User: The target is a DUF4288 domain-containing protein from Gammaproteobacteria: MLGLVKGNDQTIGFVYYCLLCGVINMDEVNRWAEKVIGENEVSDLPDYIFDLIDFKGEVTELRRLIGLFPSWECTKAQDRAVCGIAVKRGEKLSQDDVSFNEEQALEALKKHPEIEKLFRETFPFIDL

The starting nanobody, numbered sequentially along its chain, is: EVQLLESGGGLVQPGGSLRLSCAASGRISSNNPRAWFRQAPGKERELVSEIIGESGKLYADSVKGRFTISRDNSKNTLYLQMNSLKPEDTAVYYCNAVQTRGGEVYAYWGQGTLVTVSS

Modelled complex:
């Protein structure tokens, strides 16, 4: 299962999660869509994947483009691990209501190798 | 199983401020998306702002710098602080939550709260 459709959306959910948390940018979403197209039969893919390869619109339009409510389930510790990836990539964490600092995010990433593995599998074109 | 109730809408002058609240009847995990949408007369419903995880926040370009999304997990409540309001912000604002339960994704909507920005 590719995780790209209603009822089984964990892959698009993770991509969307990473985008909103600032771990990846829109160009990297475009590159991810290219990877998905290259790895799969066209008949197995939802239409929105083909729209994503050159999408340059506002991030707020993505939910409408995708046509579903992407969701990725994780624990609080795994959420911090995702933030640790952003820190590792040189991104600055939001200061609003974040309950941890960059050191704690990096420590969470070390404790959750399954998150780094998922990220590398999803975005093999990104040097992490 | 989750019910969402918006409040805080009303009539305000241009340049004014409002704070919208969205109370949820059931607990929603911080990693599940919570969002504000709005719908102006004759227009499609549009995403205004979304919050996911502890650091993920998204704003429509038209509201960046003026609106702030936040939440209070102890009160199971989502907020939208709206400053420097403009007539084009006039709309019904809807609270949205997405929850995964048993591998199924559920989207919940509130009934909406009207914001009118007019002199």
């Amino acid at each position: 299962m590719l995780g790209l459709v209603k009822g089984n959306d964990q892959t698009i959910g993770f991509v969307y999660y990473c985008l909103l948390c600032g771990v990846i940018n829109m160009d990297e979403v475009n590159r991810w869509a290219e990877k998905v197209i290259g790895e799969n039969e066209v008949s197995d893919l939802p239409d929105y994947i083909f729209d994503l390869i050159d999408f340059k619109g506002e991030v707020t339009e993505l939910r409408r483009l995708i046509g579903l409510f992407p969701s990725w389930e994780c624990t609080k510790a795994q959420d911090r691990a995702v933030c640790g990836i952003a820190v590792k990539r040189g991104e600055k964490l939001s200061q609003d209501d974040v309950s941890f600092n960059e050191e704690q995010a990096l420590e969470a990433l070390k404790k959750h190798p399954e998150i780094e593995k998922l990220f590398r599998e999803t975005f093999p074109f990104i040097d992490l | 199983e989750v019910q969402l109730l918006e409040s805080g809408g009303g009539l305000v002058q241009p340049g004014g401020s409002l704070r919208l609240s969205c109370a949820a009847s059931g607990r929603i995990s911080s990693n599940n998306p919570r969002a504000w949408f709005r719908q102006a007369p004759g227009k499609e419903r549009e995403l205004v702002s979304e919050i996911i995880g502890e650091s993920g926040k998204l704003y429509a370009d038209s509201v960046k710098g003026r609106f702030t999304i936040s939440r209070d997990n102890s009160k199971n409540t989502l907020y939208l602080q709206m400053n420097s309001l403009k007539p084009e912000d006039t709309a019904v604002y809807y609270c949205n939550a997405v929850q995964t339960r048993g591998g199924e994704v559920y989207a919940y909507w509130g009934q909406g709260t009207l914001v009118t920005v007019s002199s």

Model: All structures and binding effects discussed here are computed, not measured.

User: The first trial changes G to Y at position 56 in CDR2 and T to K at position 100 in CDR3. G56 grazes target L20 and C21, while T100 hydrogen-bonds to target S71 and E73. Does the pair reduce binding?

Model: Yes, predicted binding falls sharply, and no reliable pose emerges. Tyrosine may crowd the target, or lysine may disrupt threonine's bonds; this trial cannot separate them. The starting design remains the current lead.

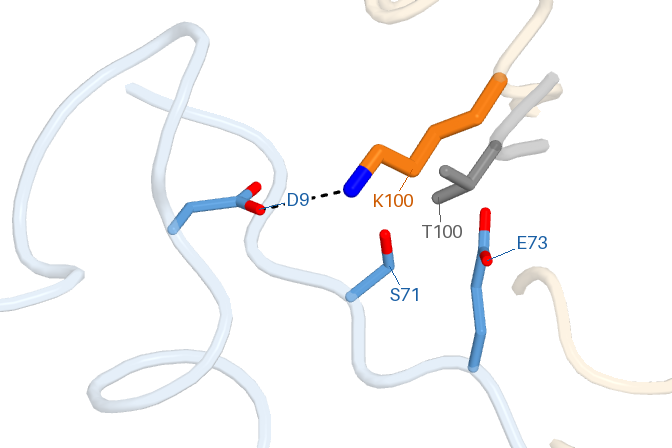
T to K at position 100 beside target D9, S71 and E73, with the old side chain gray, the new one orange and target residues blue. Each close-up shows one of several predicted models, with close polar atoms joined by dashes; the text follows the consensus of the predictions, so the two can differ.

User: Binder E50, in CDR2, hydrogen-bonds to target Y16, lies against L20 and forms a salt bridge with R63. Does E to Y at position 50 make a stronger partner?

Model: No, a far weaker one is predicted, with no dependable placement on the target. Tyrosine removes the charge that pairs with R63 and probably adds too much bulk between the target's helices.

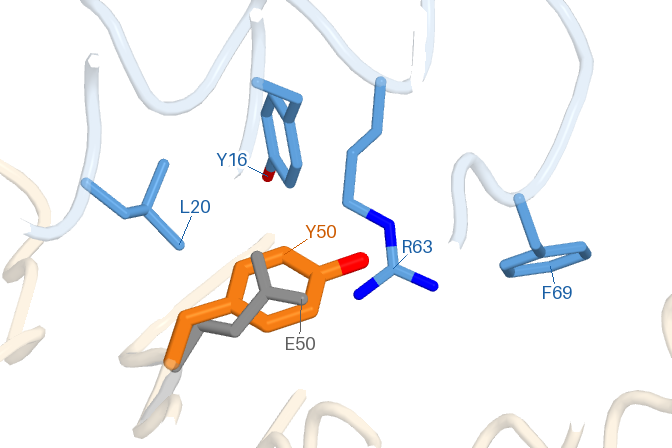
E to Y at position 50, laid onto the earlier pose, with target Y16, L20, R63 and F69.

User: Is the smaller E to N at position 50 deleterious, given those same contacts?

Model: Yes, severely so in the prediction, and again the pose is uncertain. Asparagine can hydrogen-bond but is short and neutral. Together, the two replacements suggest that the site needs glutamate's charge and reach.

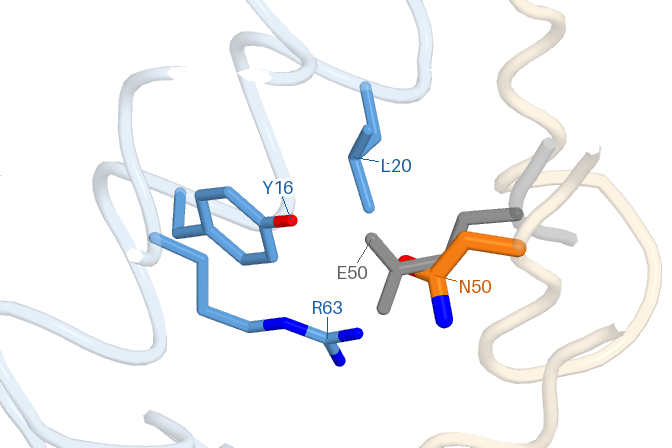
E to N at position 50, with target Y16, L20 and R63.

User: K57, in CDR2, forms salt bridges with target D96 and D97. Is K to T at position 57 a gain or a loss?

Model: Seemingly neither; the prediction is a wash, so K57 stays. Threonine gives up the salt bridges, and its backbone hydrogen-bonds to that of target L20. Either this compensates, or the bridges contribute little.

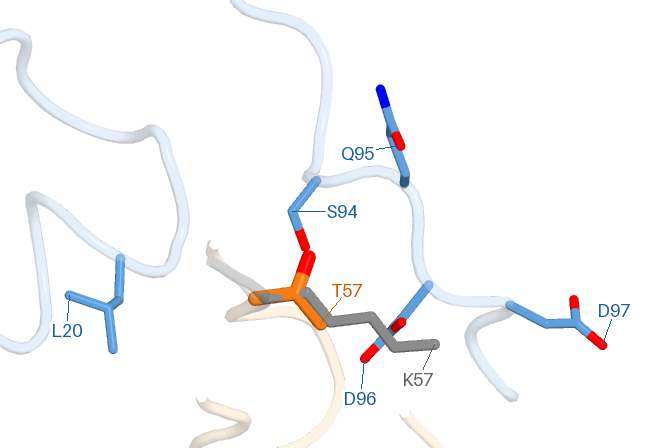
K to T at position 57, with target L20 and S94 through D97.

User: N31, in CDR1, hydrogen-bonds to the backbone of target C74, and I52, in CDR2, rests against target Y17 and L20. Do N to Y at position 31 and I to L at position 52 reduce binding?

Model: No, predicted binding holds, and the current lead is unchanged. Tyrosine trades the C74 bond for packing against target K76 and D79. Leucine covers the same residues as isoleucine, suggesting that either suits this hydrophobic patch.

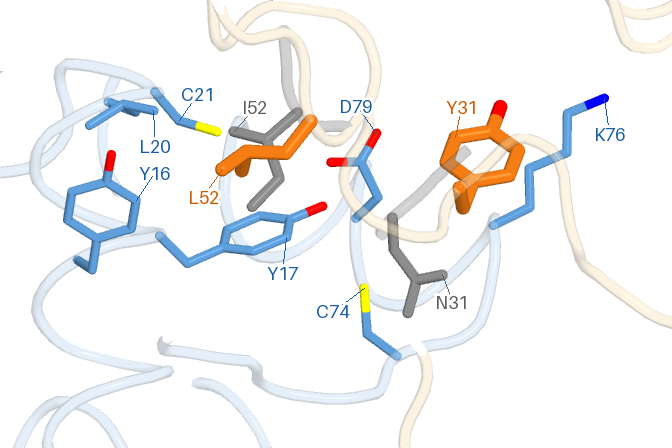
N to Y at position 31 and I to L at position 52, with target residues including Y17, L20, C74, K76 and D79.

User: S30, in CDR1, only brushes target K76. Does S to L at position 30, again with I to L at position 52 on the Y17 and L20 patch, make a stronger partner?

Model: No, an equivalent one is predicted, and neither mutation is kept. L30 settles against K76 and L52 retains the patch, but framework W109 loses contact with target F69. The changes may offset each other.

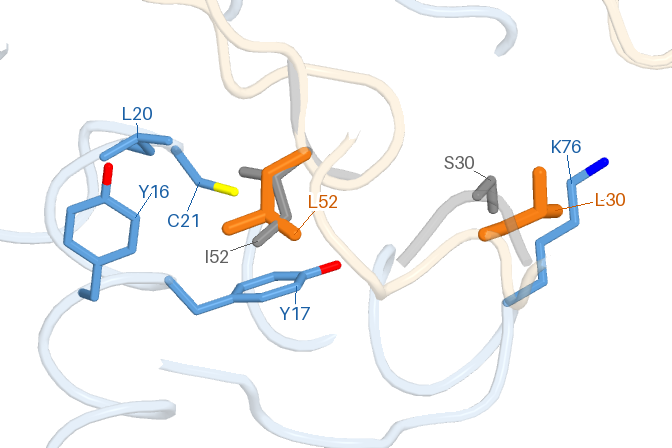
S to L at position 30 and I to L at position 52, with target Y17, L20 and K76 among those drawn.

User: P33, in CDR1, makes only glancing contact with target P70 and S71. Is P to V at position 33 deleterious?

Model: No, it is predicted to be advantageous, and this becomes the current lead. Valine has no persistent target contact, so the effect is probably indirect, through a shift in CDR1. Binder R34 gains a hydrogen bond to the backbone of target P70, though it also nears the like-charged R63, and binder N31 leaves C74.

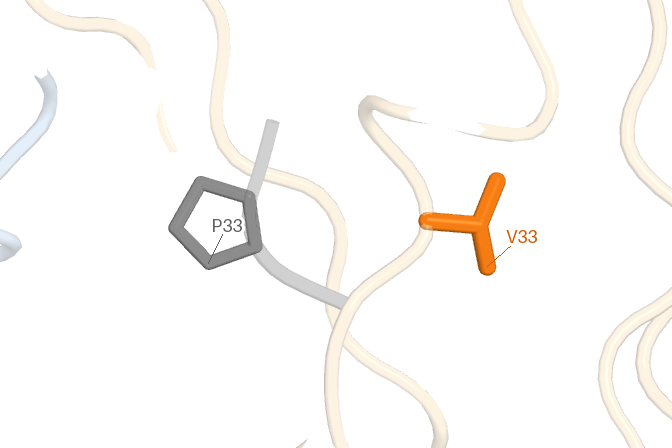
P to V at position 33, with the old binder laid onto the new pose and no target residue close enough to draw.

User: T100 still hydrogen-bonds to target S71 and, through its backbone, to E73. Is T to R at position 100 a gain or a loss?

Model: A predicted gain, and it joins the current lead. Arginine keeps the backbone bond to E73, bonds to the backbone of S71, and reaches target Q10 and D9, forming a salt bridge with the latter. A long, positive side chain seems to suit this acidic area. The earlier lysine came with a mutation at position 56, so its own effect is unknown.

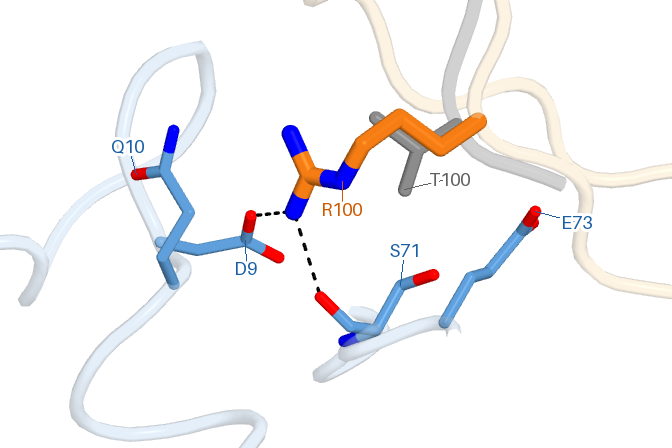
T to R at position 100, with target D9, Q10, S71 and E73.

User: In CDR3, E104 has no lasting target contact and V105 leans on target S71. Do E to D at position 104 and V to S at position 105 reduce binding?

Model: No, they increase predicted binding, and both are carried forward. D104 hydrogen-bonds to the backbone of target G7, and S105 to target D9. Short polar side chains probably fit this polar edge, though neither mutation can be credited alone.

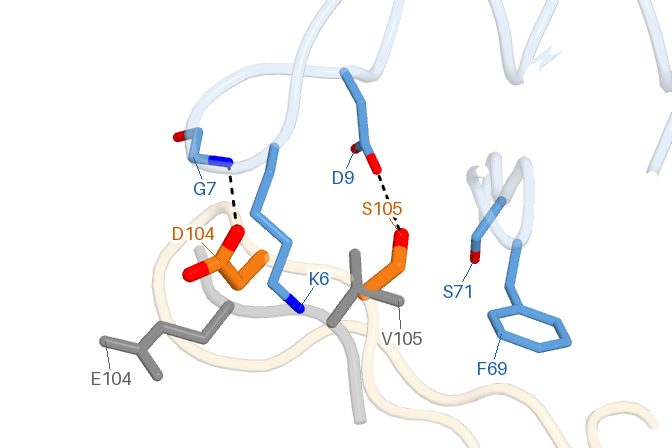
E to D at position 104 and V to S at position 105, with target K6, G7, D9, F69 and S71.

User: Binder A35 in CDR1 skims target R63, and Y59 in CDR2 skims target T60. Do A to S at position 35 and Y to T at position 59 make a stronger partner?

Model: No, a weaker one is predicted, so both are dropped. S35 hydrogen-bonds to R63, while T59 stays marginal. However, binder N32 and R34 lose their bonds to target E73 and P70, and that rearrangement may outweigh the contacts gained.

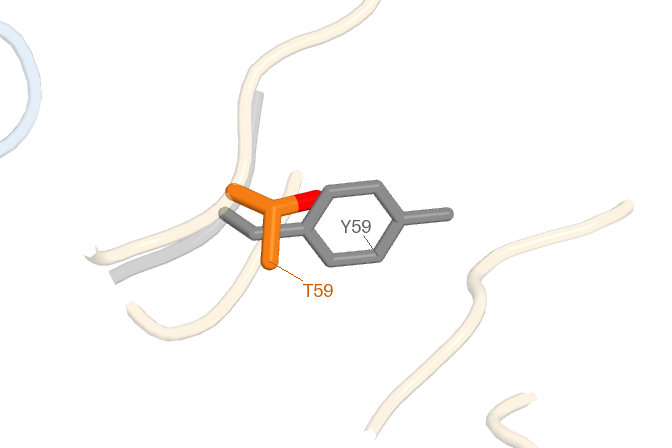
Y to T at position 59, with no target residue close enough to draw.

User: Binder G56 still lies just within reach of target L20 and C21. Is G to E at position 56 deleterious?

Model: Yes, strongly so by prediction, and no credible pose is found. The current lead stands. As with tyrosine, there may be too little room, or CDR2 may need a backbone shape that glycine adopts most easily.

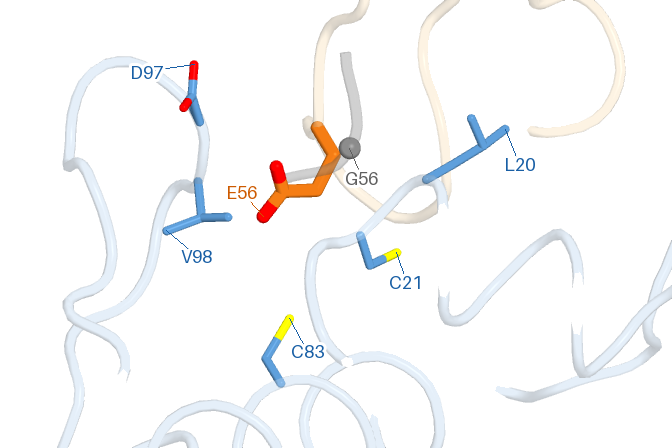
G to E at position 56, with target L20, C21, C83, D97 and V98.

User: R34, in CDR1, bonds to the backbone of target P70 but sits near the positive R63. Is R to M at position 34 a gain or a loss?

Model: A predicted loss, so R34 stays. Methionine makes no stable contact, binder N32 loses its bond to target E73, and framework F37 leaves R63. Relieving the repulsion apparently does not repay those losses.

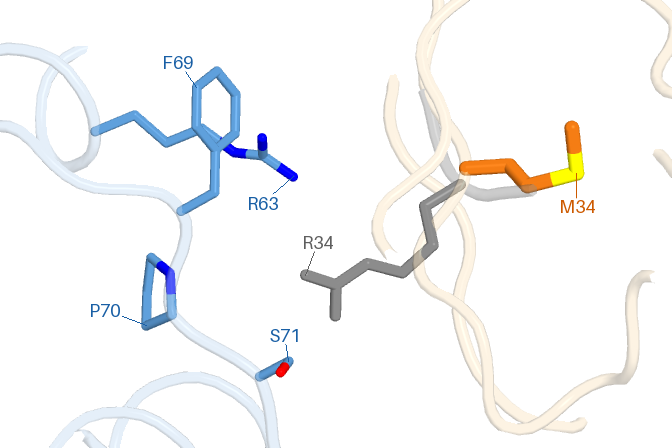
R to M at position 34, with target R63, F69, P70 and S71.

User: G103, in CDR3, lightly touches target G7, N8 and D9. Does G to S at position 103 reduce binding?

Model: No, computed binding holds, and the mutation is not kept. Serine hydrogen-bonds to the backbones of G7 and N8, while binder R100 stops packing against target S71. Extra hydrogen bonds may bring little where water can make them equally well.

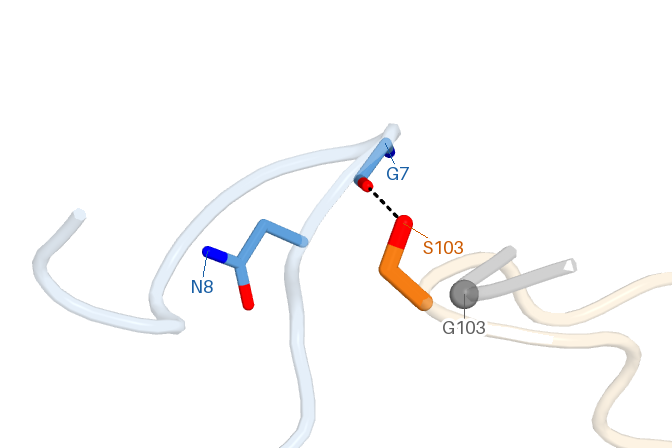
G to S at position 103, with target G7 and N8.

User: Binder D104 bonds to the backbone of target G7, and S105 to target D9. Do D to W at position 104 and S to T at position 105 make a stronger partner?

Model: No, the predicted partner is weaker, and the current lead stays. Threonine keeps the D9 bond and adds packing against target F69 and S71. Tryptophan lies against G7 without the hydrogen bond. That loss or the added bulk could be responsible.

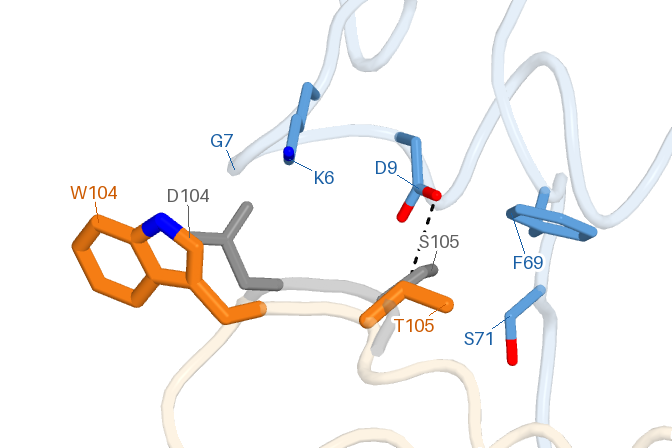
D to W at position 104 and S to T at position 105, with target K6, G7, D9, F69 and S71.

User: Binder V33 has no regular target contact, and A107, in CDR3, sits against target F69. Are V to P at position 33 and A to P at position 107 deleterious?

Model: No, together they are predicted to be advantageous, and they enter the current lead. The restored P33 packs against target S71, and binder N31 regains C74, while N32 and R34 lose their bonds. P107 stays on F69, now joined by framework F37. Proline may stiffen CDR3 against that aromatic ring, but neither mutation is tested alone in this design.

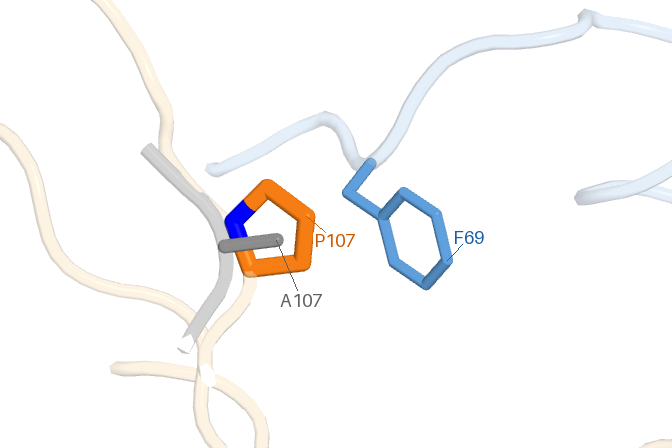
A to P at position 107, with target F69.

User: Is G to L at position 56, where glycine grazes target L20 and C21, a gain or a loss?

Model: A large predicted loss, so glycine stays. Leucine does pack against target Y17, L20 and C21, but binder E54 loses its backbone bond to target D79, and F37 leaves F69. Aromatic, acidic and aliphatic replacements have all appeared in much poorer designs, which points to limited space or backbone geometry.

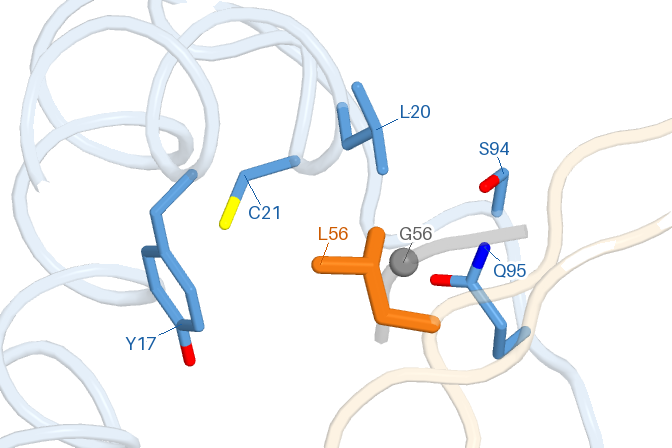
G to L at position 56, with target Y17, L20, C21, S94 and Q95.

User: Binder N31 hydrogen-bonds to target Y17 and the C74 backbone, and L58, in CDR2, nestles against target L20, V59 and T60. Do N to Q at position 31 and L to Y at position 58 reduce binding?

Model: Yes, they reduce predicted binding, and neither is kept. Glutamine touches target C74, T75 and K76 but makes neither hydrogen bond. Tyrosine bonds to target E58 and keeps V59, yet leaves L20 and T60. Either loss could explain the decline.

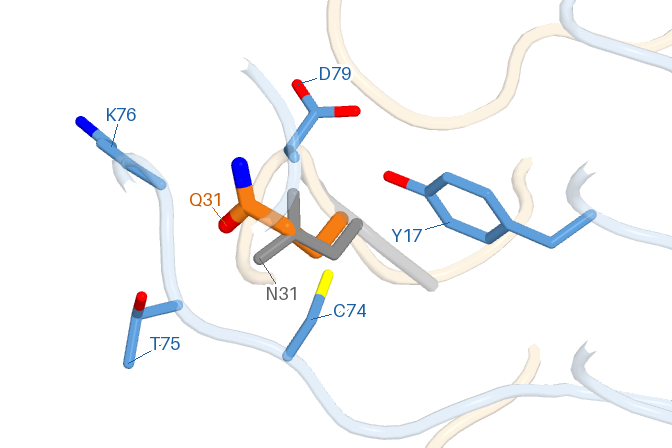
N to Q at position 31, with target Y17, C74, T75, K76 and D79.

User: Which design comes out best overall?

Model: It is the one carrying R100, D104, S105 and P107, with position 33 back to proline. It has a confidently modelled interface and is predicted to bind far better than the start: EVQLLESGGGLVQPGGSLRLSCAASGRISSNNPRAWFRQAPGKERELVSEIIGESGKLYADSVKGRFTISRDNSKNTLYLQMNSLKPEDTAVYYCNAVQRRGGDSYPYWGQGTLVTVSS

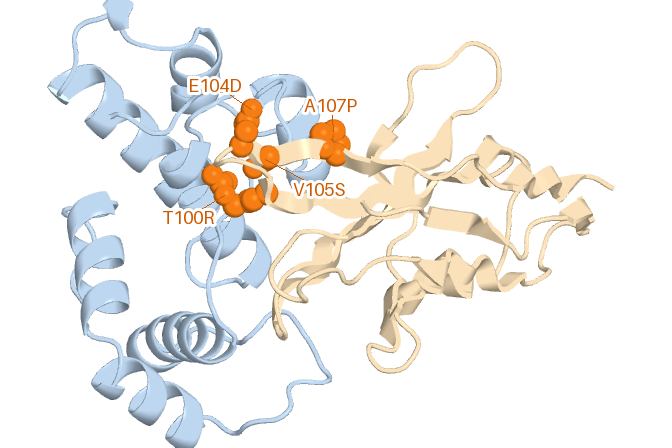
The final complex, with the target pale blue, the binder pale orange and side chains that differ from the start as orange spheres.

User: What does this target want from a binder?

Model: The predictions favor glutamate at binder position 50, pairing with target R63 and Y16, and glycine at 56. Aliphatic side chains at 52 and 58 cover the helical patch around target L20, while binder N31 and E54 add hydrogen bonds to target C74 and S99.

In CDR3, they favor arginine at 100, reaching target D9, and short polar residues at 104 and 105, where the final aspartate also forms a salt bridge with target K6. Binder P107, F37, V98 and W109 give target F69 a hydrophobic surround.

The predictions argue against replacing E50 or G56, against methionine at 34 alongside V33, and, less certainly, against bulky aromatics at 58 or 104. Positions 30, 57 and 103 appear more tolerant. They also caution against judging a mutation by its new contacts alone, since those often come at the expense of others.